Student: The target is a bacterial YcfA-like protein: MAKYHQKKEISKAIEYAVGRGWTYEEHKRGHACGSLKCPGVCLVFVSSTPRNAGNHAKDIRRKIDNCPCGT

The starting binder is an antibody Fv: VH: EVQLVQSGAEVKKPGASVKVSCKASGYTFTDHTMHWVRQAPGQGLEWIGYIRLKKGRTYYRRKFQGRVTMTADTSTSTVYMELSSLRSEDTAVYYCARTGSTIDTRRSLPYWGQGTLVTVSS VL: DVQVTQSPSSLSASVGDRVTITCRSSQSIEHEYGMMLISWYLHKPGKAPQLLIYEDSNRASGVPDRFSGSGSGTDFTLTISSLQPEDFATYYCQQAYWLEFTFGQGTKVEIK

The two are predicted to dock like this:
Amino acid sequence: MAKYHQKKEISKAIEYAVGRGWTYEEHKRGHACGSLKCPGVCLVFVSSTPRNAGNHAKDIRRKIDNCPCGT
Amino acid sequence: EVQLVQSGAEVKKPGASVKVSCKASGYTFTDHTMHWVRQAPGQGLEWIGYIRLKKGRTYYRRKFQGRVTMTADTSTSTVYMELSSLRSEDTAVYYCARTGSTIDTRRSLPYWGQGTLVTVSS
Amino acid sequence: DVQVTQSPSSLSASVGDRVTITCRSSQSIEHEYGMMLISWYLHKPGKAPQLLIYEDSNRASGVPDRFSGSGSGTDFTLTISSLQPEDFATYYCQQAYWLEFTFGQGTKVEIK
């Protein structure tokens, strides 16, 4: 199983999104810094160096759940 | 070739409603999101909202909540935007615009209809 | 919630001039994320808007290479390296954040 991020909580949040049809794209500038793009218009940024990995992962998950991209 | 052809100009009185159509061709209608953008005389572009055609999901800018409804007819590949309780400040050219086909162009609007002038006057 | 402010509101330039238009997001896009996705449009009277640049710096299909976009954080620029007569238009930046699109106020470029 592919690991998306160094922080376990964030990697799991990305896996959650991908399982729901989102695409994870790493940015050229930052290591592991990236974005989650839904099939519609939602975009969620993923930090490579979050100040709090747990809070960032919860924020990612919350945004995924609230996007109307047809879940 | 992607084409978006809109209905003709409308003249309305305050308090009325208008329903503008946007007929799409040249692509798989349900694979994309249609946005609506308007421009009042002497003003800039103003985003109204979108309809995601796969499941008919809509999102409206807060300013238009309660007055705008976007719908679609997949059998005719046509999107509609209805704006109710019209005021003089709703006088504008209304555009439909489609997002790009790739994950990188879905947050931009490469395809536009010709615009529909809606005039609200007493 | 997000606002995008363009500057200048208008400018006059001669054919061949280098023109720069700035777009700034009111959302300092969480310094913890550090990114904005900006598109640029050209709009001429009586015509539909035309996409020039998407995702900050990518030219849309058919757009001449004199148009370029750059920027980071909250500050973004559109540059026209050598202004042509057909570049007389109003230019808009557009931010996509979360579910919402937001246009800047526009910059009118007038040819002297």

Where does it sit?

Tutor: It covers the target's strands and loop from K37 to F45, and reaches the helix at K63 and the tail around P68. Binder residues carry VH or VL; unlabelled ones are the target's. Numbering runs sequentially along each chain, not by an antibody scheme. Every structure, gain, loss and tie here is computed, not measured.

Student: Does VH R52Y+I103F give the target a stronger partner than the start?

Tutor: No, a roughly equivalent one is predicted, so the start remains the baseline, our best design so far. VH Y52 adds G40 to its C69 contact, and VH F103 spreads from K37 onto T23, C38 and P39. However, VH R107 loses its hydrogen bond to the C42 backbone, perhaps offsetting the extra packing.

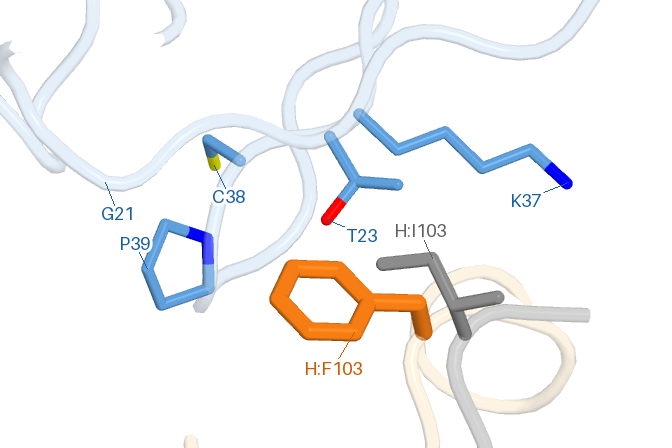
VH I103F beside T23, K37, C38 and P39, with the old side chain gray, the new orange and target residues blue. Here and below, any dashes link polar atoms that lie close in one sampled model; the text counts only contacts that most of the models share.

Student: How does VL W98I fare against the baseline?

Tutor: It is predicted to fare worse. VL W98 rests against V44 and K63, whereas the variant cannot be placed reliably. Isoleucine probably covers too little of that surface.

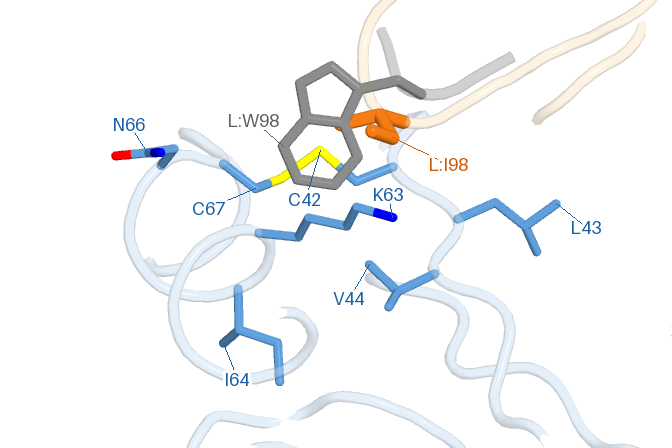
VL W98I with V44, K63 and neighboring target residues.

Student: Would VH I103W + VL L99W disrupt binding?

Tutor: Yes, predicted binding is severely disrupted. VH I103 lies against K37, and VL L99 against C42 and P68. Two tryptophans may crowd these spots, but there is no trustworthy pose, and neither swap can be blamed alone.

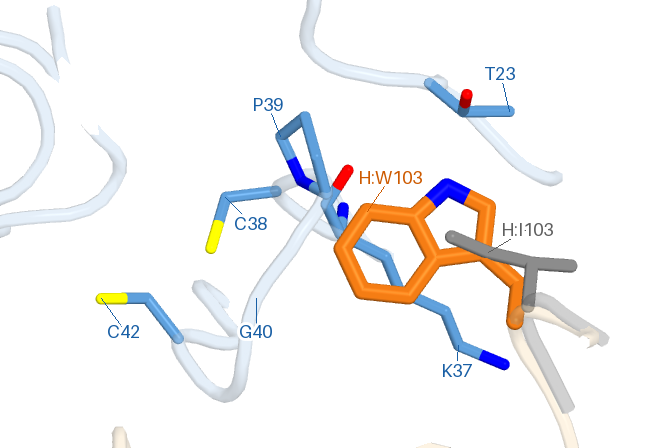
VH I103W laid onto the baseline pose, near K37, C38 and P39.

Student: How does VL M36V+L99N change binding?

Tutor: It boosts predicted binding and becomes the baseline. VL position 36 has no consistent target contact before or after, and VL N99 touches C42 and P68 as leucine does. Elsewhere, VH R52 gains a hydrogen bond to the C69 backbone and VH Y59 meets P68, while VH R106 loses its bond to P39. The benefit may be indirect, and belongs to the pair.

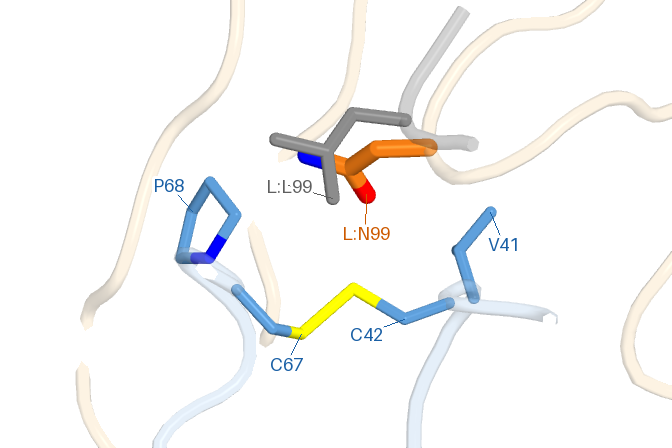
VL L99N beside C42 and P68.

Student: Does VH R107N make a stronger partner?

Tutor: No, a weaker one is predicted. Arginine lies along K37 and V41 and hydrogen-bonds to the backbone of C38, G40, V41 and C42. Asparagine keeps only the V41 bond, probably being too short to span the loop. New bonds from VH I103 and VH R106 apparently cannot compensate.

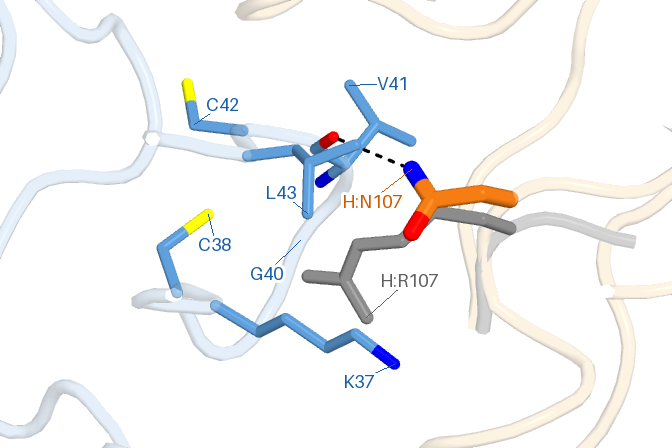
VH R107N at the target's K37 to L43 stretch.

Student: How does VH R57F fare?

Tutor: Worse, by prediction. Both side chains touch P68, but the VH R52 bond to C69 and the VH Y59 contact with P68 disappear. Those losses may outweigh gains at P39 and S47.

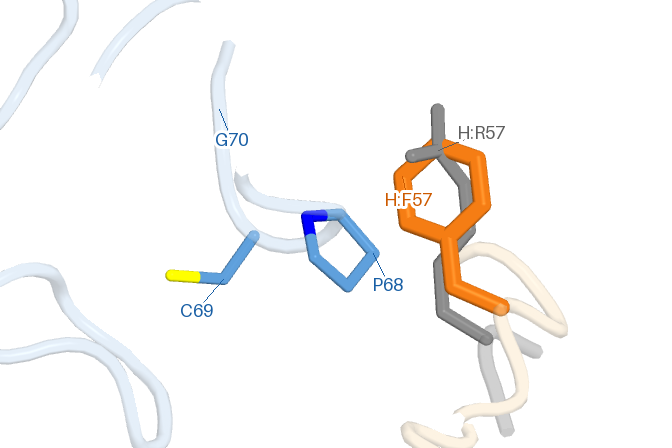
VH R57F near P68, C69 and G70.

Student: Would VH R57W disrupt binding?

Tutor: No, modelled binding looks undisturbed, and the baseline stays. Tryptophan extends from P68 to C69 and G70. VH Y59 again loses P68, but the VH R52 bond survives, which, with the broader ring, may explain why it does better than phenylalanine.

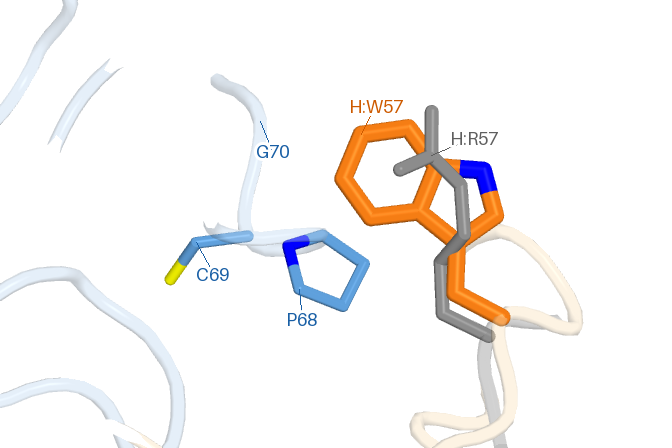
VH R57W near P68, C69 and G70.

Student: What does VL M35E do to binding?

Tutor: It boosts computed binding and is carried forward. Glutamate keeps methionine's contact with F45 and adds A32, while VH R106 regains its bond to the P39 backbone. A negative charge plausibly suits this patch, with R29 nearby.

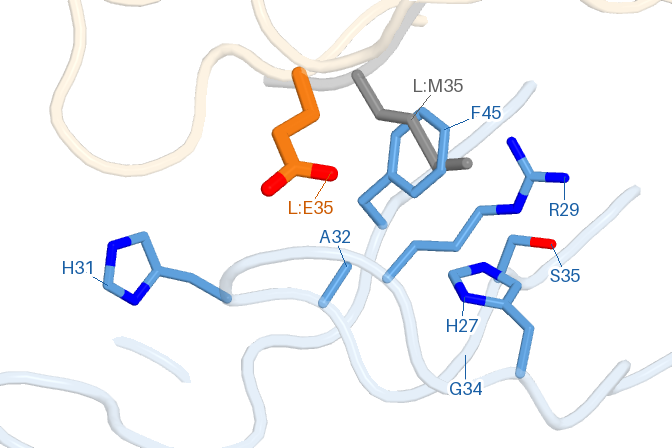
VL M35E among R29, A32 and F45.

Student: Does the target get a stronger partner with VH R107M?

Tutor: No, the prediction is a weaker one. Methionine packs against K37, V41 and L43 but forms none of arginine's hydrogen bonds to the loop. Together with the asparagine step, this suggests the position needs both reach and hydrogen-bond donors.

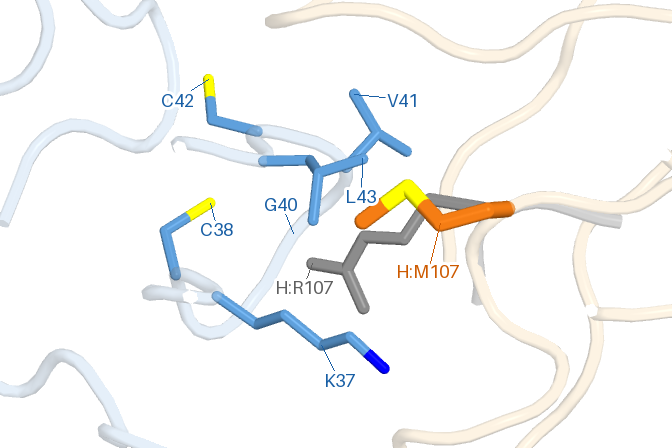
VH R107M beside K37, V41 and L43.

Student: How does VL E35R compare with the baseline?

Tutor: It is predicted to fare far worse. Glutamate sits against A32 and F45; with arginine, no dependable pose emerges. A longer, positive side chain may be crowded, or repelled by R29 and K37. Repulsion would fit neutral methionine falling between the two.

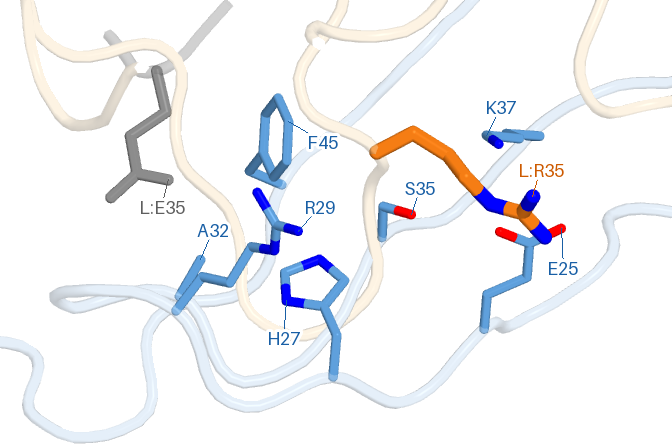
VL E35R laid onto the baseline pose, near R29, A32, K37 and F45.

Student: Would VH Y50W disrupt binding?

Tutor: No, predicted binding holds about level, so tyrosine stays. The larger ring keeps V41 and adds P68 and C69, and VH R57 bonds to the P68 backbone. But VH K55 loses its bond to T71 and VL N99 leaves C42, which looks like an even trade.

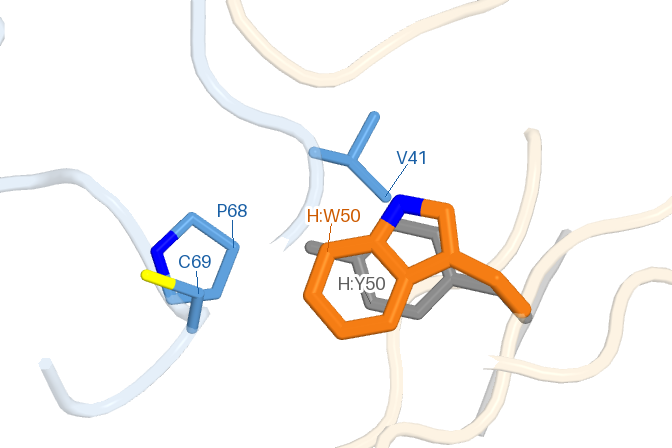
VH Y50W with V41, P68 and C69.

Student: How does VH T58S+R106K change binding?

Tutor: It leaves expected binding about as is, and is not kept. VH T58 only grazes P68, and serine makes no lasting contact. VH K106 preserves arginine's bond to the P39 backbone and leans on that proline, so either donor seems to serve.

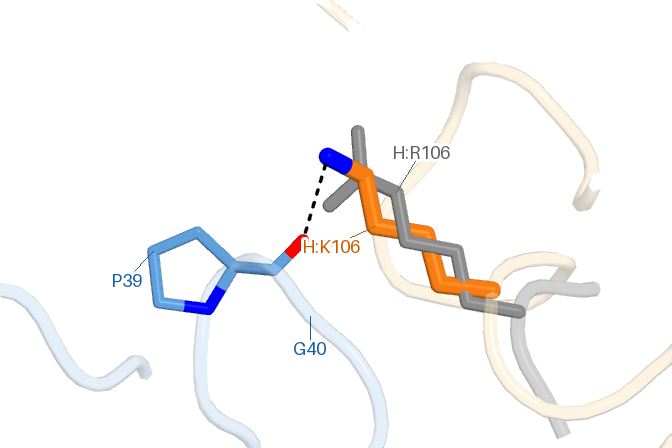
VH R106K beside P39 and G40.

Student: Is VH K55R+Y59T a stronger partner?

Tutor: No, it is predicted to be weaker. VH R55 lacks lysine's bond to the T71 backbone, and the small VH T59 only brushes P68, where tyrosine packs. VL W98 also loses its bond to K63, and VL N99 its contact with C42. Either swap could be responsible.

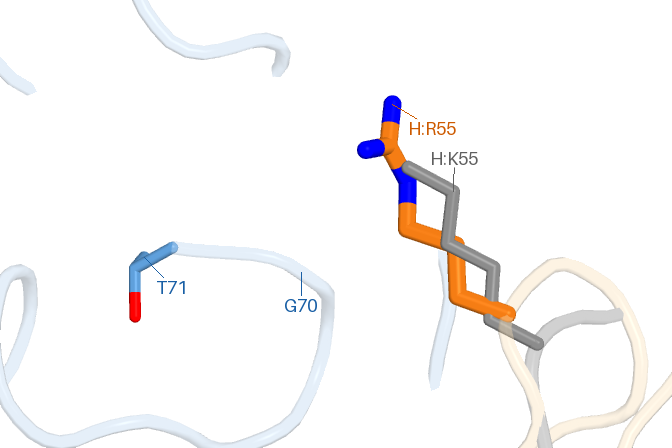
VH K55R near G70 and T71.

Student: How does VL H31D fare?

Tutor: Better, by prediction, and it joins the baseline. Histidine has no stable target contact, whereas aspartate forms a salt bridge with K63, and neighboring VL E32 gains one with R51. These pairings seem to outweigh having the negative D59 close by.

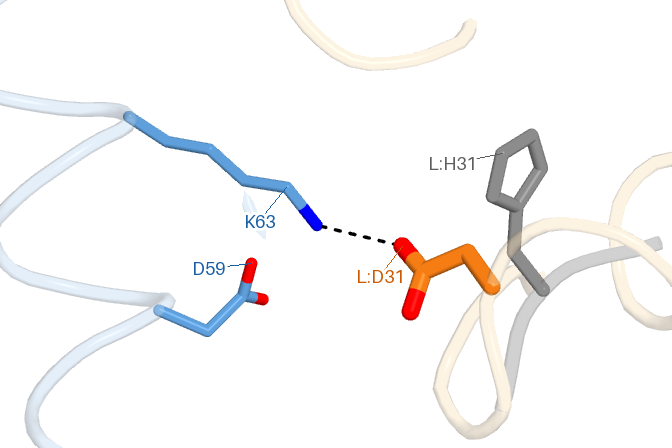
VL H31D with D59 and K63.

Student: Would VL W98Y disrupt binding?

Tutor: No, computed binding looks undisturbed, and tryptophan stays. Tyrosine retains the backbone pairing with L43 and the packing and hydrogen bond at K63, trading N66 for C42, V44 and C67. Given the isoleucine step, an aromatic ring able to donate a hydrogen bond appears to suit this spot.

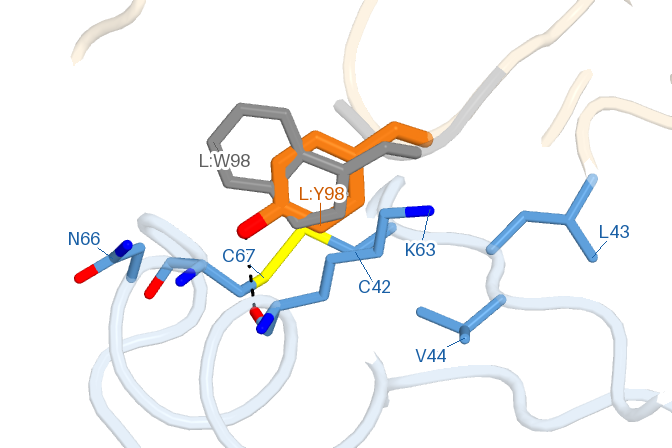
VL W98Y among L43, V44, K63 and C67.

Student: Which design comes out best overall?

Tutor: The one carrying VL H31D+M35E+M36V+L99N, predicted to bind far better than the start: VH: EVQLVQSGAEVKKPGASVKVSCKASGYTFTDHTMHWVRQAPGQGLEWIGYIRLKKGRTYYRRKFQGRVTMTADTSTSTVYMELSSLRSEDTAVYYCARTGSTIDTRRSLPYWGQGTLVTVSS VL: DVQVTQSPSSLSASVGDRVTITCRSSQSIEDEYGEVLISWYLHKPGKAPQLLIYEDSNRASGVPDRFSGSGSGTDFTLTISSLQPEDFATYYCQQAYWNEFTFGQGTKVEIK

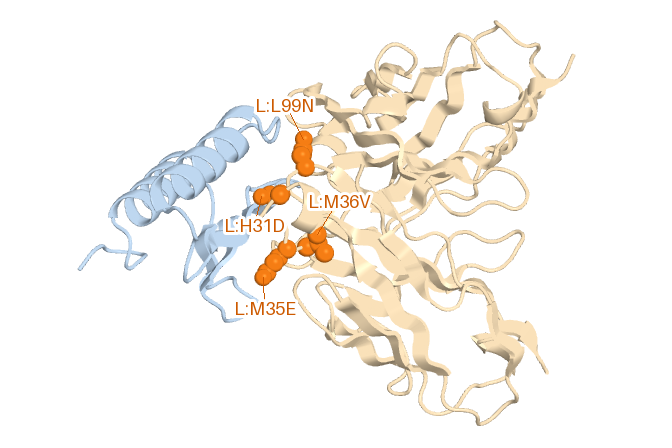
The whole final complex, with the target pale blue, the binder pale orange and side chains that differ from the start as orange spheres.

Student: What does this target want from a binder?

Tutor: The predictions favor a long hydrogen-bond donor, VH R107, against the backbone from C38 to C42, and tryptophan or tyrosine at VL 98 beside K63. In the best design, VH Y50 covers V41, VL L37 covers L43 and F45, and VH R52 and VH K55 bond to the tail's backbone.

They also favor acidic side chains around that core: VL D31 facing K63, and VL E35 by F45 and the target's H31 backbone. Further salt bridges join VL E32 to R51, VL D56 to R29, and both VH D104 and VL E55 to K37. VL V36 and VL N99 are supported only as a pair.

They argue against arginine at VL 35, isoleucine at VL 98, phenylalanine at VH 57, and asparagine or methionine at VH 107, as well as VH K55R+Y59T and paired tryptophans at VH 103 and VL 99. Larger aromatic rings often add contacts here, but no step introducing one improves predicted binding.